Sequence changes in a minibinder against a recombinase family protein

The target is a recombinase family protein from Amycolatopsis magusensis, and the sequence used here may be only one domain of it. The binder is a single chain of 80 residues. Every structure and every binding outcome described below is computed; none has been measured.

Target sequence: MQSPPCKQAFGYLQVKADSPDEVVQQTEHALREFAADHDLQLTDLFFDDGTGSRQAFDAMVIELQQQRTTHVLVPSMRHFARNPLLQNMMLDRLRHAADAQVLELFDEETS

Starting binder: MSREEKIEILKKVLEVKPKDNKLSEEDEKIADQAYEIVTEELPEKAKQAVVAYNNWKNNGTELGLFLPRLKYLARKLLAQ

Backbone model:
Amino acid sequence: MQSPPCKQAFGYLQVKADSPDEVVQQTEHALREFAADHDLQLTDLFFDDGTGSRQAFDAMVIELQQQRTTHVLVPSMRHFARNPLLQNMMLDRLRHAADAQVLELFDEETS
Amino acid sequence: MSREEKIEILKKVLEVKPKDNKLSEEDEKIADQAYEIVTEELPEKAKQAVVAYNNWKNNGTELGLFLPRLKYLARKLLAQ
Repeated sequence: MQSPPCKQAFGYLQVKADSPDEVVQQTEHALREFAADHDLQLTDLFFDDGTGSRQAFDAMVIELQQQRTTHVLVPSMRHFARNPLLQNMMLDRLRHAADAQVLELFDEETS
Repeated sequence: MSREEKIEILKKVLEVKPKDNKLSEEDEKIADQAYEIVTEELPEKAKQAVVAYNNWKNNGTELGLFLPRLKYLARKLLAQ
């Protein structure tokens, strides 16, 4: 019997326009490896600029619904928001609007 | 535009580096060209950046929402 295809996952990253490209690509690689370790395929990345804008998050919720994707990967919850209450509200939005859960890398590495 | 020309533009956009959250005139042209290619090749994924692109072009804002997404999509096309 053939293995089932991997479920899709999206990544959500807070970056700035002047963030070093190397750091962004290393984070993407870590998310992709984390996805593979959990039998997921990372198929899209959404980028938040840390200004408090909900534009990227709202776009991700729409795409989760349209593509029936139920997994979101972040390095840590701070990529959604710094405020824990807002973090919990965003998790509730993902669960209720898209039936989606969040997995954190918990990347504690220092070089 | 030929496939080779598209590949060259996509590679150039990956080398674009903002200074003080702004792009030089040359880098703006590269970003515009790359966005056009991405919109043609990945229209459903590119439309998520339309608002940020328009704000960047019209007001010089939201480069931080636009450029990382543009570079991600450029890398995705180059990996094909």

The starting design is predicted to sit mainly through its fourth helix, with help from the third helix and a loop residue, Pro18. In helix 4, binder Tyr72 packs against target Glu28, Asp44, Leu45 and Phe47. Around it, binder Arg69 pairs with target Asp44, Lys71 with Asp21, and Arg75 with Glu28. In helix 3, binder Lys45 also pairs with Asp44, while Gln48 contacts Phe46 and Glu63. The target surface thus combines a greasy strand with many acidic side chains. Each mutant below is compared with the baseline, meaning the best design up to that point.

The first mutant carries E62Q + G64F + R69K. Affinity of the binder for the target is predicted to decrease relative to the baseline, which stays in place. Binder Gly64 has only slight contact with the target, whereas Phe64 packs on Val15, Lys16 and Ala17. Lys69, however, rests on Phe47 without the Asp44 salt bridge that Arg69 makes, and Gln48 loses Glu63. The lost polar contacts may outweigh the added aromatic surface, though the substitutions cannot be separated.

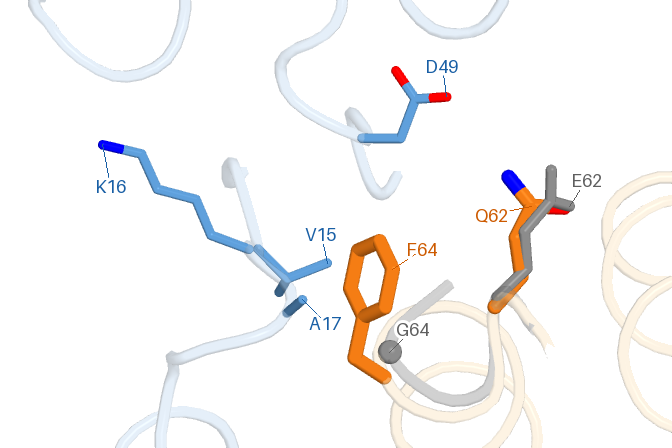
G64F and E62Q near target Val15, Lys16, Ala17 and Asp49, with the old binder laid onto the new pose; the old side chains are gray, the new ones orange and the target's residues blue. Only one of the repeated predictions is pictured each time, with dashes for its possible hydrogen bonds; some don't hold up in repeat predictions, and the text doesn't count them.

The next mutant combines L14Y + K47R + Y72E. With these installed, the binder is predicted to prove far inferior, and the baseline is kept. The model settles on no reliable placement, so no new contacts can be read. In the baseline, Tyr72 lies against target Glu28 and Asp44; a glutamate there would probably be repelled by both acids. Leu14 and Lys47 have little or no contact to lose.

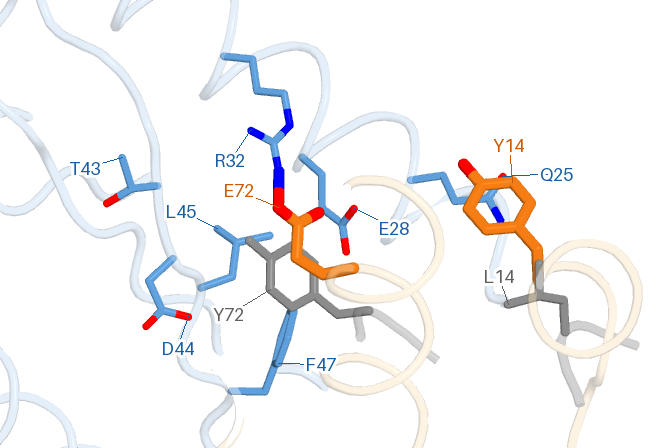
Y72E and L14Y, with target Gln25, Glu28, Arg32, Thr43, Asp44, Leu45 and Phe47.

Another mutant brings together V50I + V51E + R69K + Y72R. Binding to the target is predicted to drop sharply, and the baseline is unchanged. The binder adopts a different pose, in which Arg72 pairs with target Asp21 and touches Val15 and Phe47. Lys69 now pairs with Glu28 but lies near the like-charged Arg32, and residue 51 loses its contact with Gln55. New salt bridges evidently do not make up for the old arrangement in the prediction, but no single substitution can be blamed.

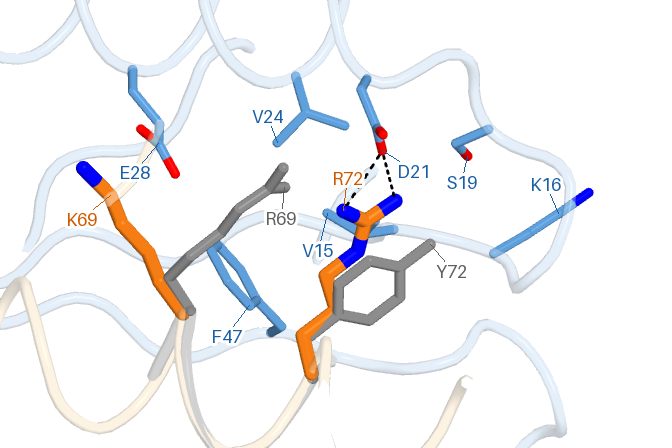
Y72R and R69K near target Val15, Lys16, Ser19, Asp21, Val24, Glu28 and Phe47, with the old binder laid onto the new pose.

V16L + K17R + R69Q are then tested together. Relative to the baseline, affinity is predicted to decrease by a large margin, and none of the three is retained. The two loop residues make no lasting contact after the change. At position 69, the arginine's salt bridge to target Asp44 and hydrogen bond to the backbone of Leu45 give way to packing of Gln69 on Phe47. Glutamine has no charge with which to answer Asp44, a likely part of the loss.

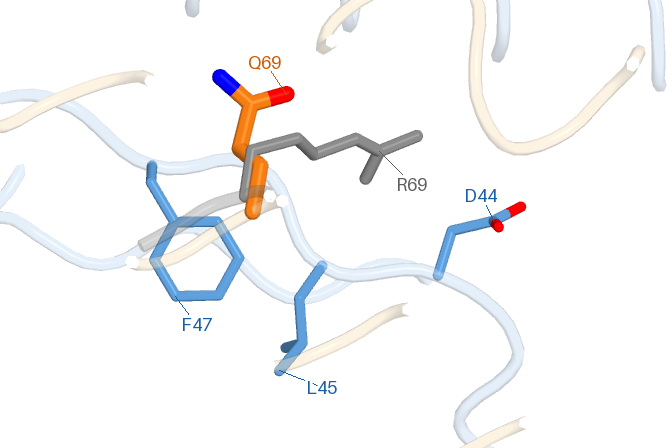
R69Q, with target Asp44, Leu45 and Phe47.

The following mutant carries P18K + G64F + R69K. With this set, the binder is predicted to prove superior, and it becomes the new baseline. Lys18 replaces a proline that packs on target Ala17; it forms a salt bridge with Asp21 and a side-chain hydrogen bond to the backbone of Ser19, while its own backbone also bonds to Asp21. Phe64 covers Val15, Lys16, Ala17 and Asp49, and Lys69 keeps the Asp44 and Leu45 contacts of the arginine. The pose shifts, at the cost of Gln48's contacts with Glu63. A positive charge beside Asp21 plausibly helps, but the gain belongs to the set.

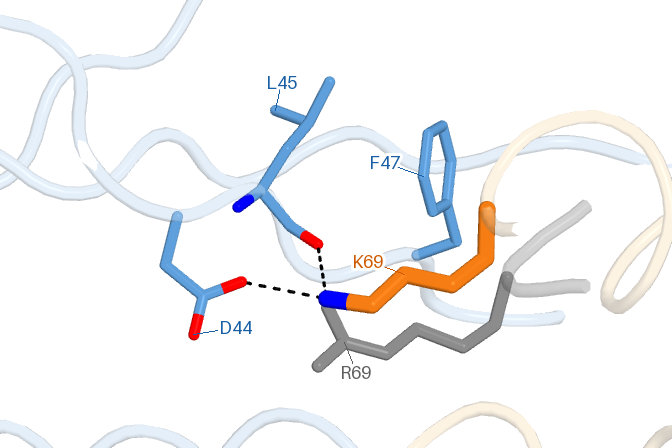
R69K, with target Asp44, Leu45 and Phe47.

On this baseline, V16K + K45Y + L67K + Y72W are introduced. Binding is predicted to fall steeply, and the baseline holds. Again no dependable pose emerges. Before the change, Tyr72 hydrogen-bonds to the backbone of target Thr43 and Asp44, and Lys45 bonds to the backbone of Thr43 while packing on Asp44. Tryptophan is aromatic but bulkier and lacks tyrosine's hydroxyl, so it may fit this spot poorly; the other three substitutions could contribute as much.

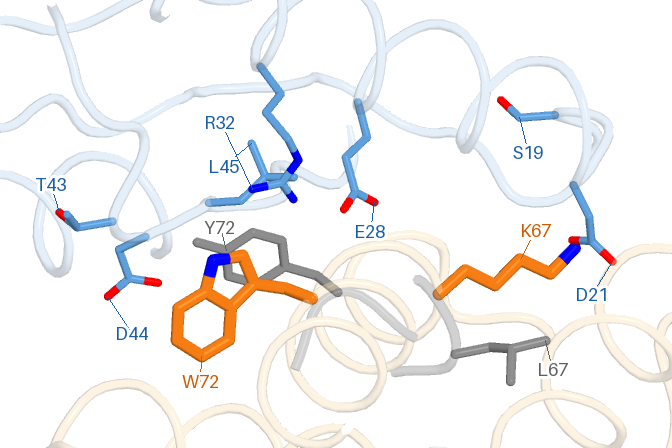
Y72W and L67K near target Ser19, Asp21, Glu28, Arg32, Thr43, Asp44 and Leu45, with the mutant laid onto the earlier design's pose.

K18L is a single substitution in the loop. Affinity relative to the baseline is predicted to decrease greatly, and Lys18 is kept. The model no longer gives a trustworthy pose. Leucine cannot supply the charge that Lys18 offers target Asp21, nor its side-chain hydrogen bond to the backbone of Ser19, which is a reasonable explanation for the loss.

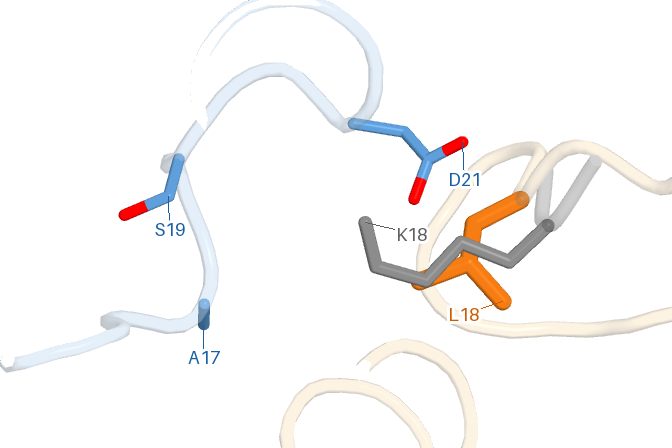
K18L, with target Ala17, Ser19 and Asp21.

K18R tests the same position with the charge preserved. With arginine installed, the binder is predicted to prove inferior, and Lys18 remains in the baseline. Arg18 retains the Asp21 salt bridge and the backbone contacts, and even adds a hydrogen bond to the backbone of target Ala17. The listed contacts therefore do not explain why lysine is preferred.

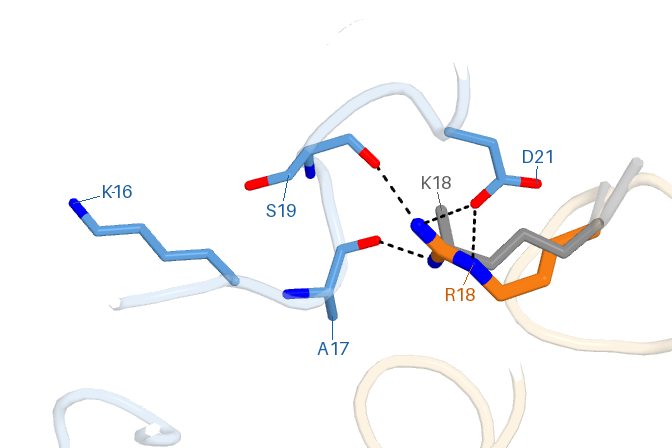
K18R, with target Lys16, Ala17, Ser19 and Asp21.

D27A changes a helix 2 residue that has no steady contact with the target. Binding is nevertheless predicted to drop heavily, and Asp27 stays. The effect appears elsewhere: Lys69 loses its salt bridge with target Asp44 and its hydrogen bond to the backbone of Leu45, while Gln48 gains a bond to that same backbone. The loss at Lys69 fits the outcome, but the contacts do not show how position 27 causes it.

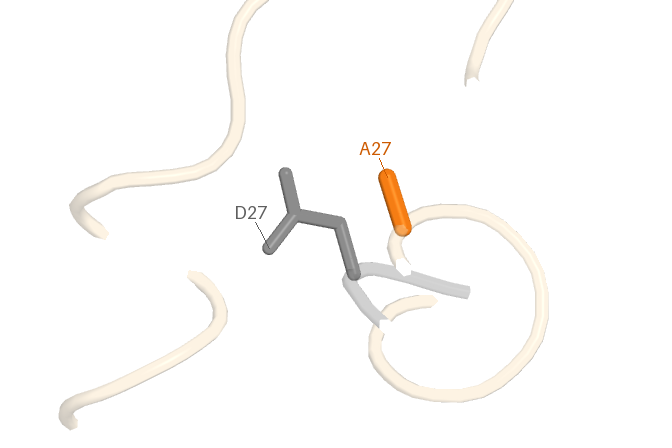
D27A, where no target residue is close enough to be drawn.

F64Y adds a hydroxyl group to the aromatic ring in helix 4. Affinity is predicted to decrease relative to the baseline, so Phe64 is retained. Both side chains pack on the same target residues, Val15, Lys16, Ala17 and Asp49. Tyrosine is the more polar of the two and gains no hydrogen bond here, which may count against it, though the contacts alone leave the difference unexplained.

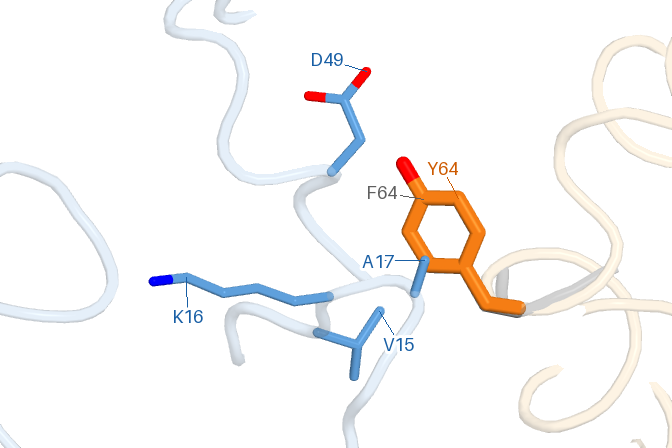
F64Y, with target Val15, Lys16, Ala17 and Asp49.

V16I + K47A + L65Q + P68L form the next mutant. With them in place, the binder is predicted to prove inferior, and the baseline is not replaced. Leu68 reaches target Val15 and Val24 as well as Phe47, and Gln65 trades packing on Phe47 for a hydrogen bond to its backbone. Meanwhile Lys18 loses all its contacts with Ser19 and Asp21. That loss may cancel the added greasy contact, but the share of each substitution is unknown.

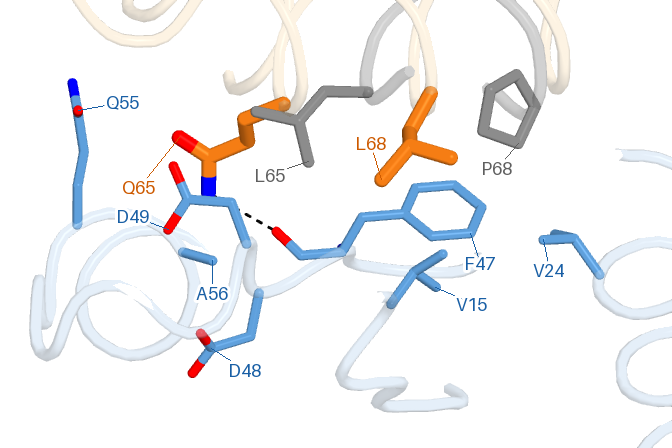
L65Q and P68L, with target Val15, Val24, Phe47, Asp48, Asp49, Gln55 and Ala56.

K47D reverses a charge in helix 3. Binding is predicted to drop, and Lys47 stays. Neither side chain holds a steady contact with the target, although Gln48 next door loses its packing on Phe46. Target Glu63 lies nearby, so a negative charge probably suits this region less well than a positive one.

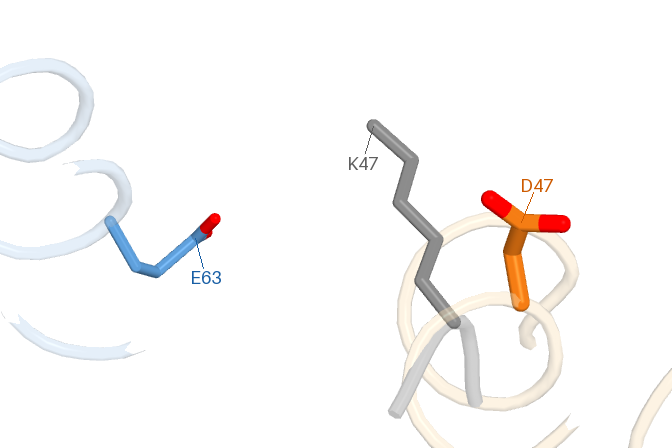
K47D, with target Glu63.

P68A trims a proline within helix 4. Relative to the baseline, affinity is predicted to increase, and the mutant becomes the new baseline. Ala68 still packs on target Phe47. Nearby, Lys47 gains a salt bridge with Glu63 and Gln48 a hydrogen bond to the backbone of Phe47, while Lys18 and Tyr72 each give up one hydrogen bond. Alanine generally suits a helix better than proline, which may let this segment settle; here the gain belongs to one substitution.

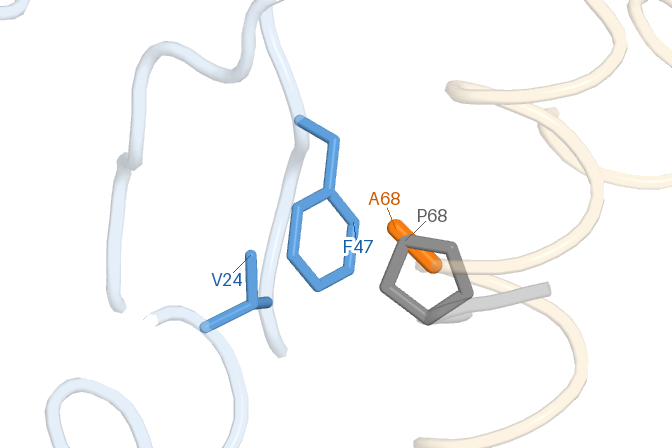
P68A, with target Val24 and Phe47.

Y72R now stands alone. With arginine installed, the binder is predicted to prove far inferior, and Tyr72 is kept. No reliable pose results. The tyrosine packs on target Glu28, Asp44, Leu45 and Phe47, a mixture of acidic and greasy neighbors; arginine could answer the acids but lacks the aromatic ring, a likely handicap.

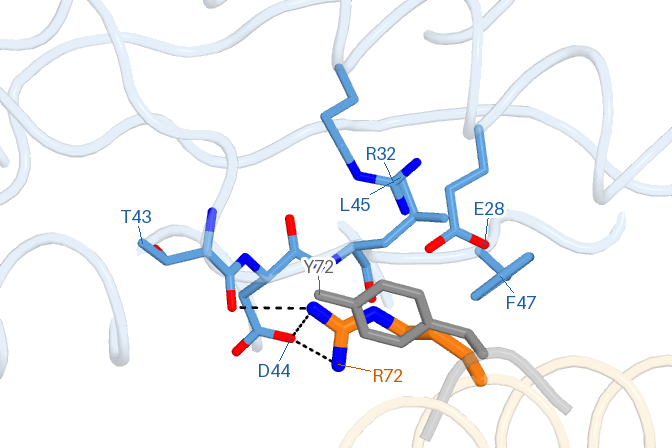
Y72R, with target Glu28, Arg32, Thr43, Asp44, Leu45 and Phe47.

S2T + K45N + A52L + E62Q are installed together. Binding is predicted to rise, and all four pass into the new baseline. Asn45 keeps the lysine's hydrogen bond to the backbone of target Thr43 and packs on Asp44. Glu62 sits close to Asp49, acid against acid, whereas Gln62 forms a hydrogen bond with it; removing that repulsion plausibly helps. Lys47 also gains contact with Glu63 and Gln66. Residues 2 and 52 touch nothing on the target, and the benefit cannot be divided among the four.

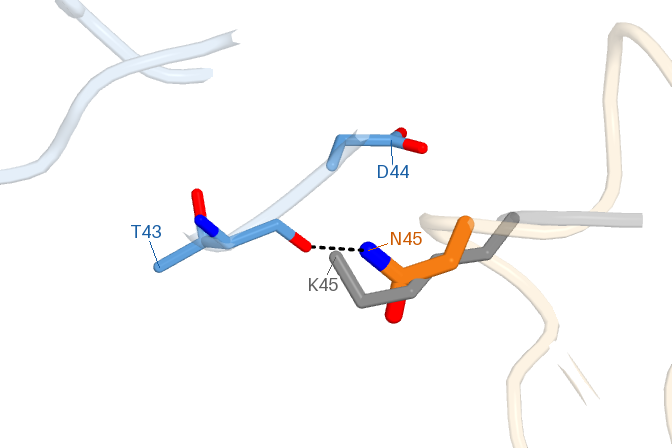
K45N, with target Thr43 and Asp44.

K69H + Y72F + K76R follow. Affinity relative to the baseline is predicted to decrease, and none is adopted. His69 replaces the lysine's salt bridge to target Asp44 with a hydrogen bond and drops the one to the backbone of Leu45. Phe72 keeps much of the packing but loses tyrosine's hydrogen bond to the backbone of Asp44. Arg76 still bonds to the backbone of Thr43. Weaker polar contact is the probable cause, without a clear culprit.

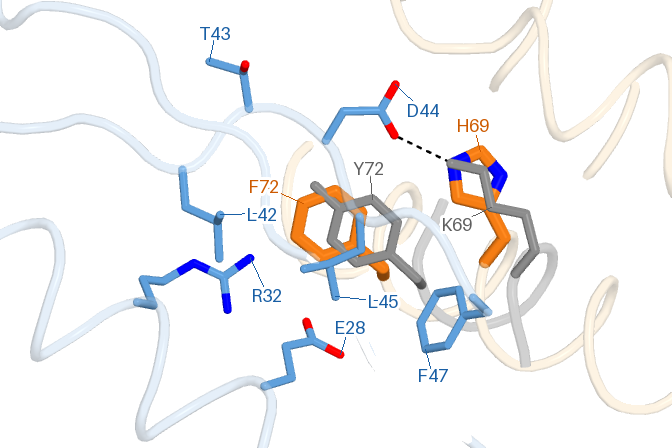
Y72F and K69H, with target Glu28, Arg32, Leu42, Thr43, Asp44, Leu45 and Phe47.

Y72R is repeated on the improved background. With it, the binder is again predicted to prove far inferior, and the baseline keeps its tyrosine. This time contacts are visible: Arg72 forms a salt bridge with target Glu28 and packs on Asp44 and Leu45, but it loses Phe47 and the hydrogen bond to the backbone of Asp44. It also lies close to target Arg32, whose like charge probably works against it.

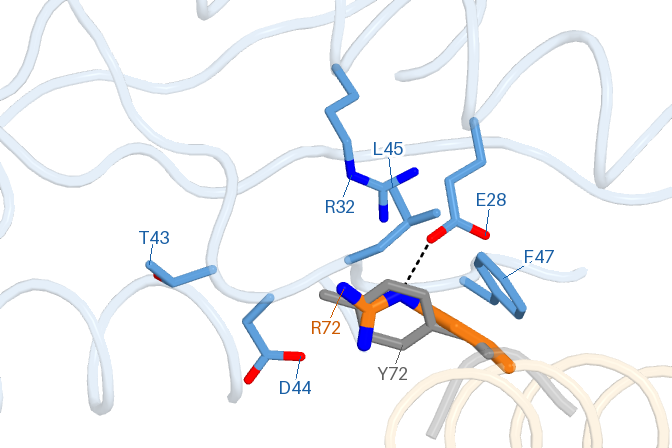
Y72R, with target Glu28, Arg32, Thr43, Asp44, Leu45 and Phe47.

L65F + A68N + R75K alter three helix 4 contacts at once. Binding is predicted to drop steeply, and the baseline survives. No firm pose is obtained. The original Leu65 packs on target Phe47, Asp48 and Asp49, Ala68 on Phe47, and Arg75 on Gln25 with a salt bridge to Glu28. Polar asparagine facing Phe47 is one plausible weakness, but the three effects remain entangled.

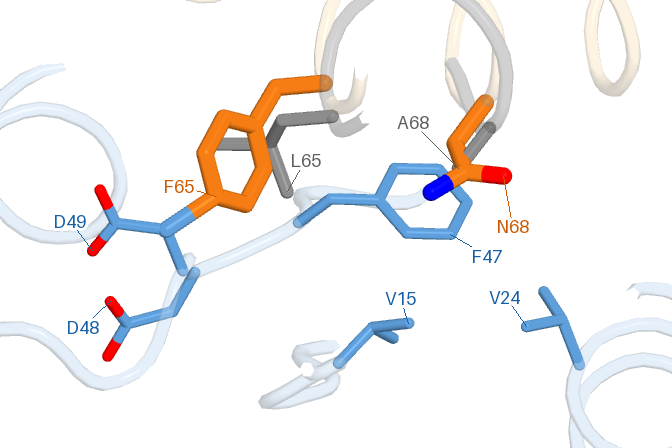
L65F and A68N, with target Val15, Val24, Phe47, Asp48 and Asp49.

K17L + Q48K + K69Q + Y72R make up another mutant. Affinity is predicted to decrease greatly relative to the baseline, which is left unaltered. The pose differs: Arg72 pairs with target Asp44 and packs on Phe46, Gln69 has no steady contact, and Lys48 loses the contacts of Gln48 with Phe46 and the backbone of Phe47. One new salt bridge seems a poor exchange for these losses, though no substitution can be singled out.

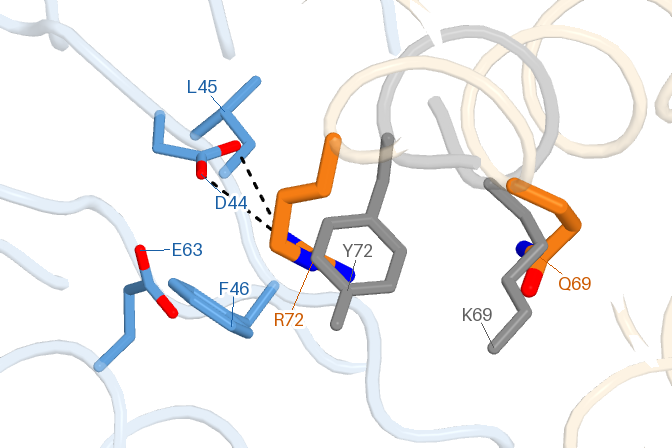
Y72R and K69Q near target Asp44, Leu45, Phe46 and Glu63, with the old binder laid onto the new pose.

The best design overall is therefore the baseline that carries P18K, G64F, R69K, P68A, S2T, K45N, A52L and E62Q. It is predicted to bind far better than the starting design, with a confidently modelled interface.

Final binder: MTREEKIEILKKVLEVKKKDNKLSEEDEKIADQAYEIVTEELPENAKQAVVLYNNWKNNGTQLFLFLAKLKYLARKLLAQ

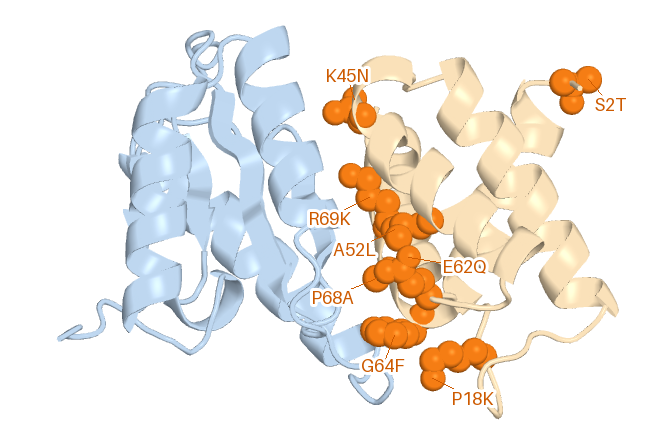
The whole final complex, with the target pale blue, the binder pale orange and the side chains that differ from the start shown as orange spheres.

Taken together, the predictions favor a binder whose fourth helix carries most of the interface. Position 72 calls for tyrosine: arginine alone fails badly on two backgrounds, and glutamate, tryptophan and phenylalanine fail in company. Position 69 favors a long, basic side chain that can reach target Asp44; glutamine and histidine appear only in losing combinations. At position 64, phenylalanine is preferred to tyrosine, although its advantage over glycine is never isolated. Position 68 favors small alanine over proline, and leucine at 65 remains the safest greasy contact with Phe47.

Outside that helix, position 18 favors lysine over both leucine and arginine. Position 47 favors lysine over aspartate, near Glu63. Glutamine at 48, asparagine at 45 and glutamine at 62 supply useful polar contacts, but their separate value is unproven. Lys71 and Arg75 complete the basic set facing Asp21 and Glu28. The predictions advise against placing acids beside the target's acidic side chains, trading the aromatic ring at 72 for charge, or assuming that a residue without contacts, such as Asp27, is free to change.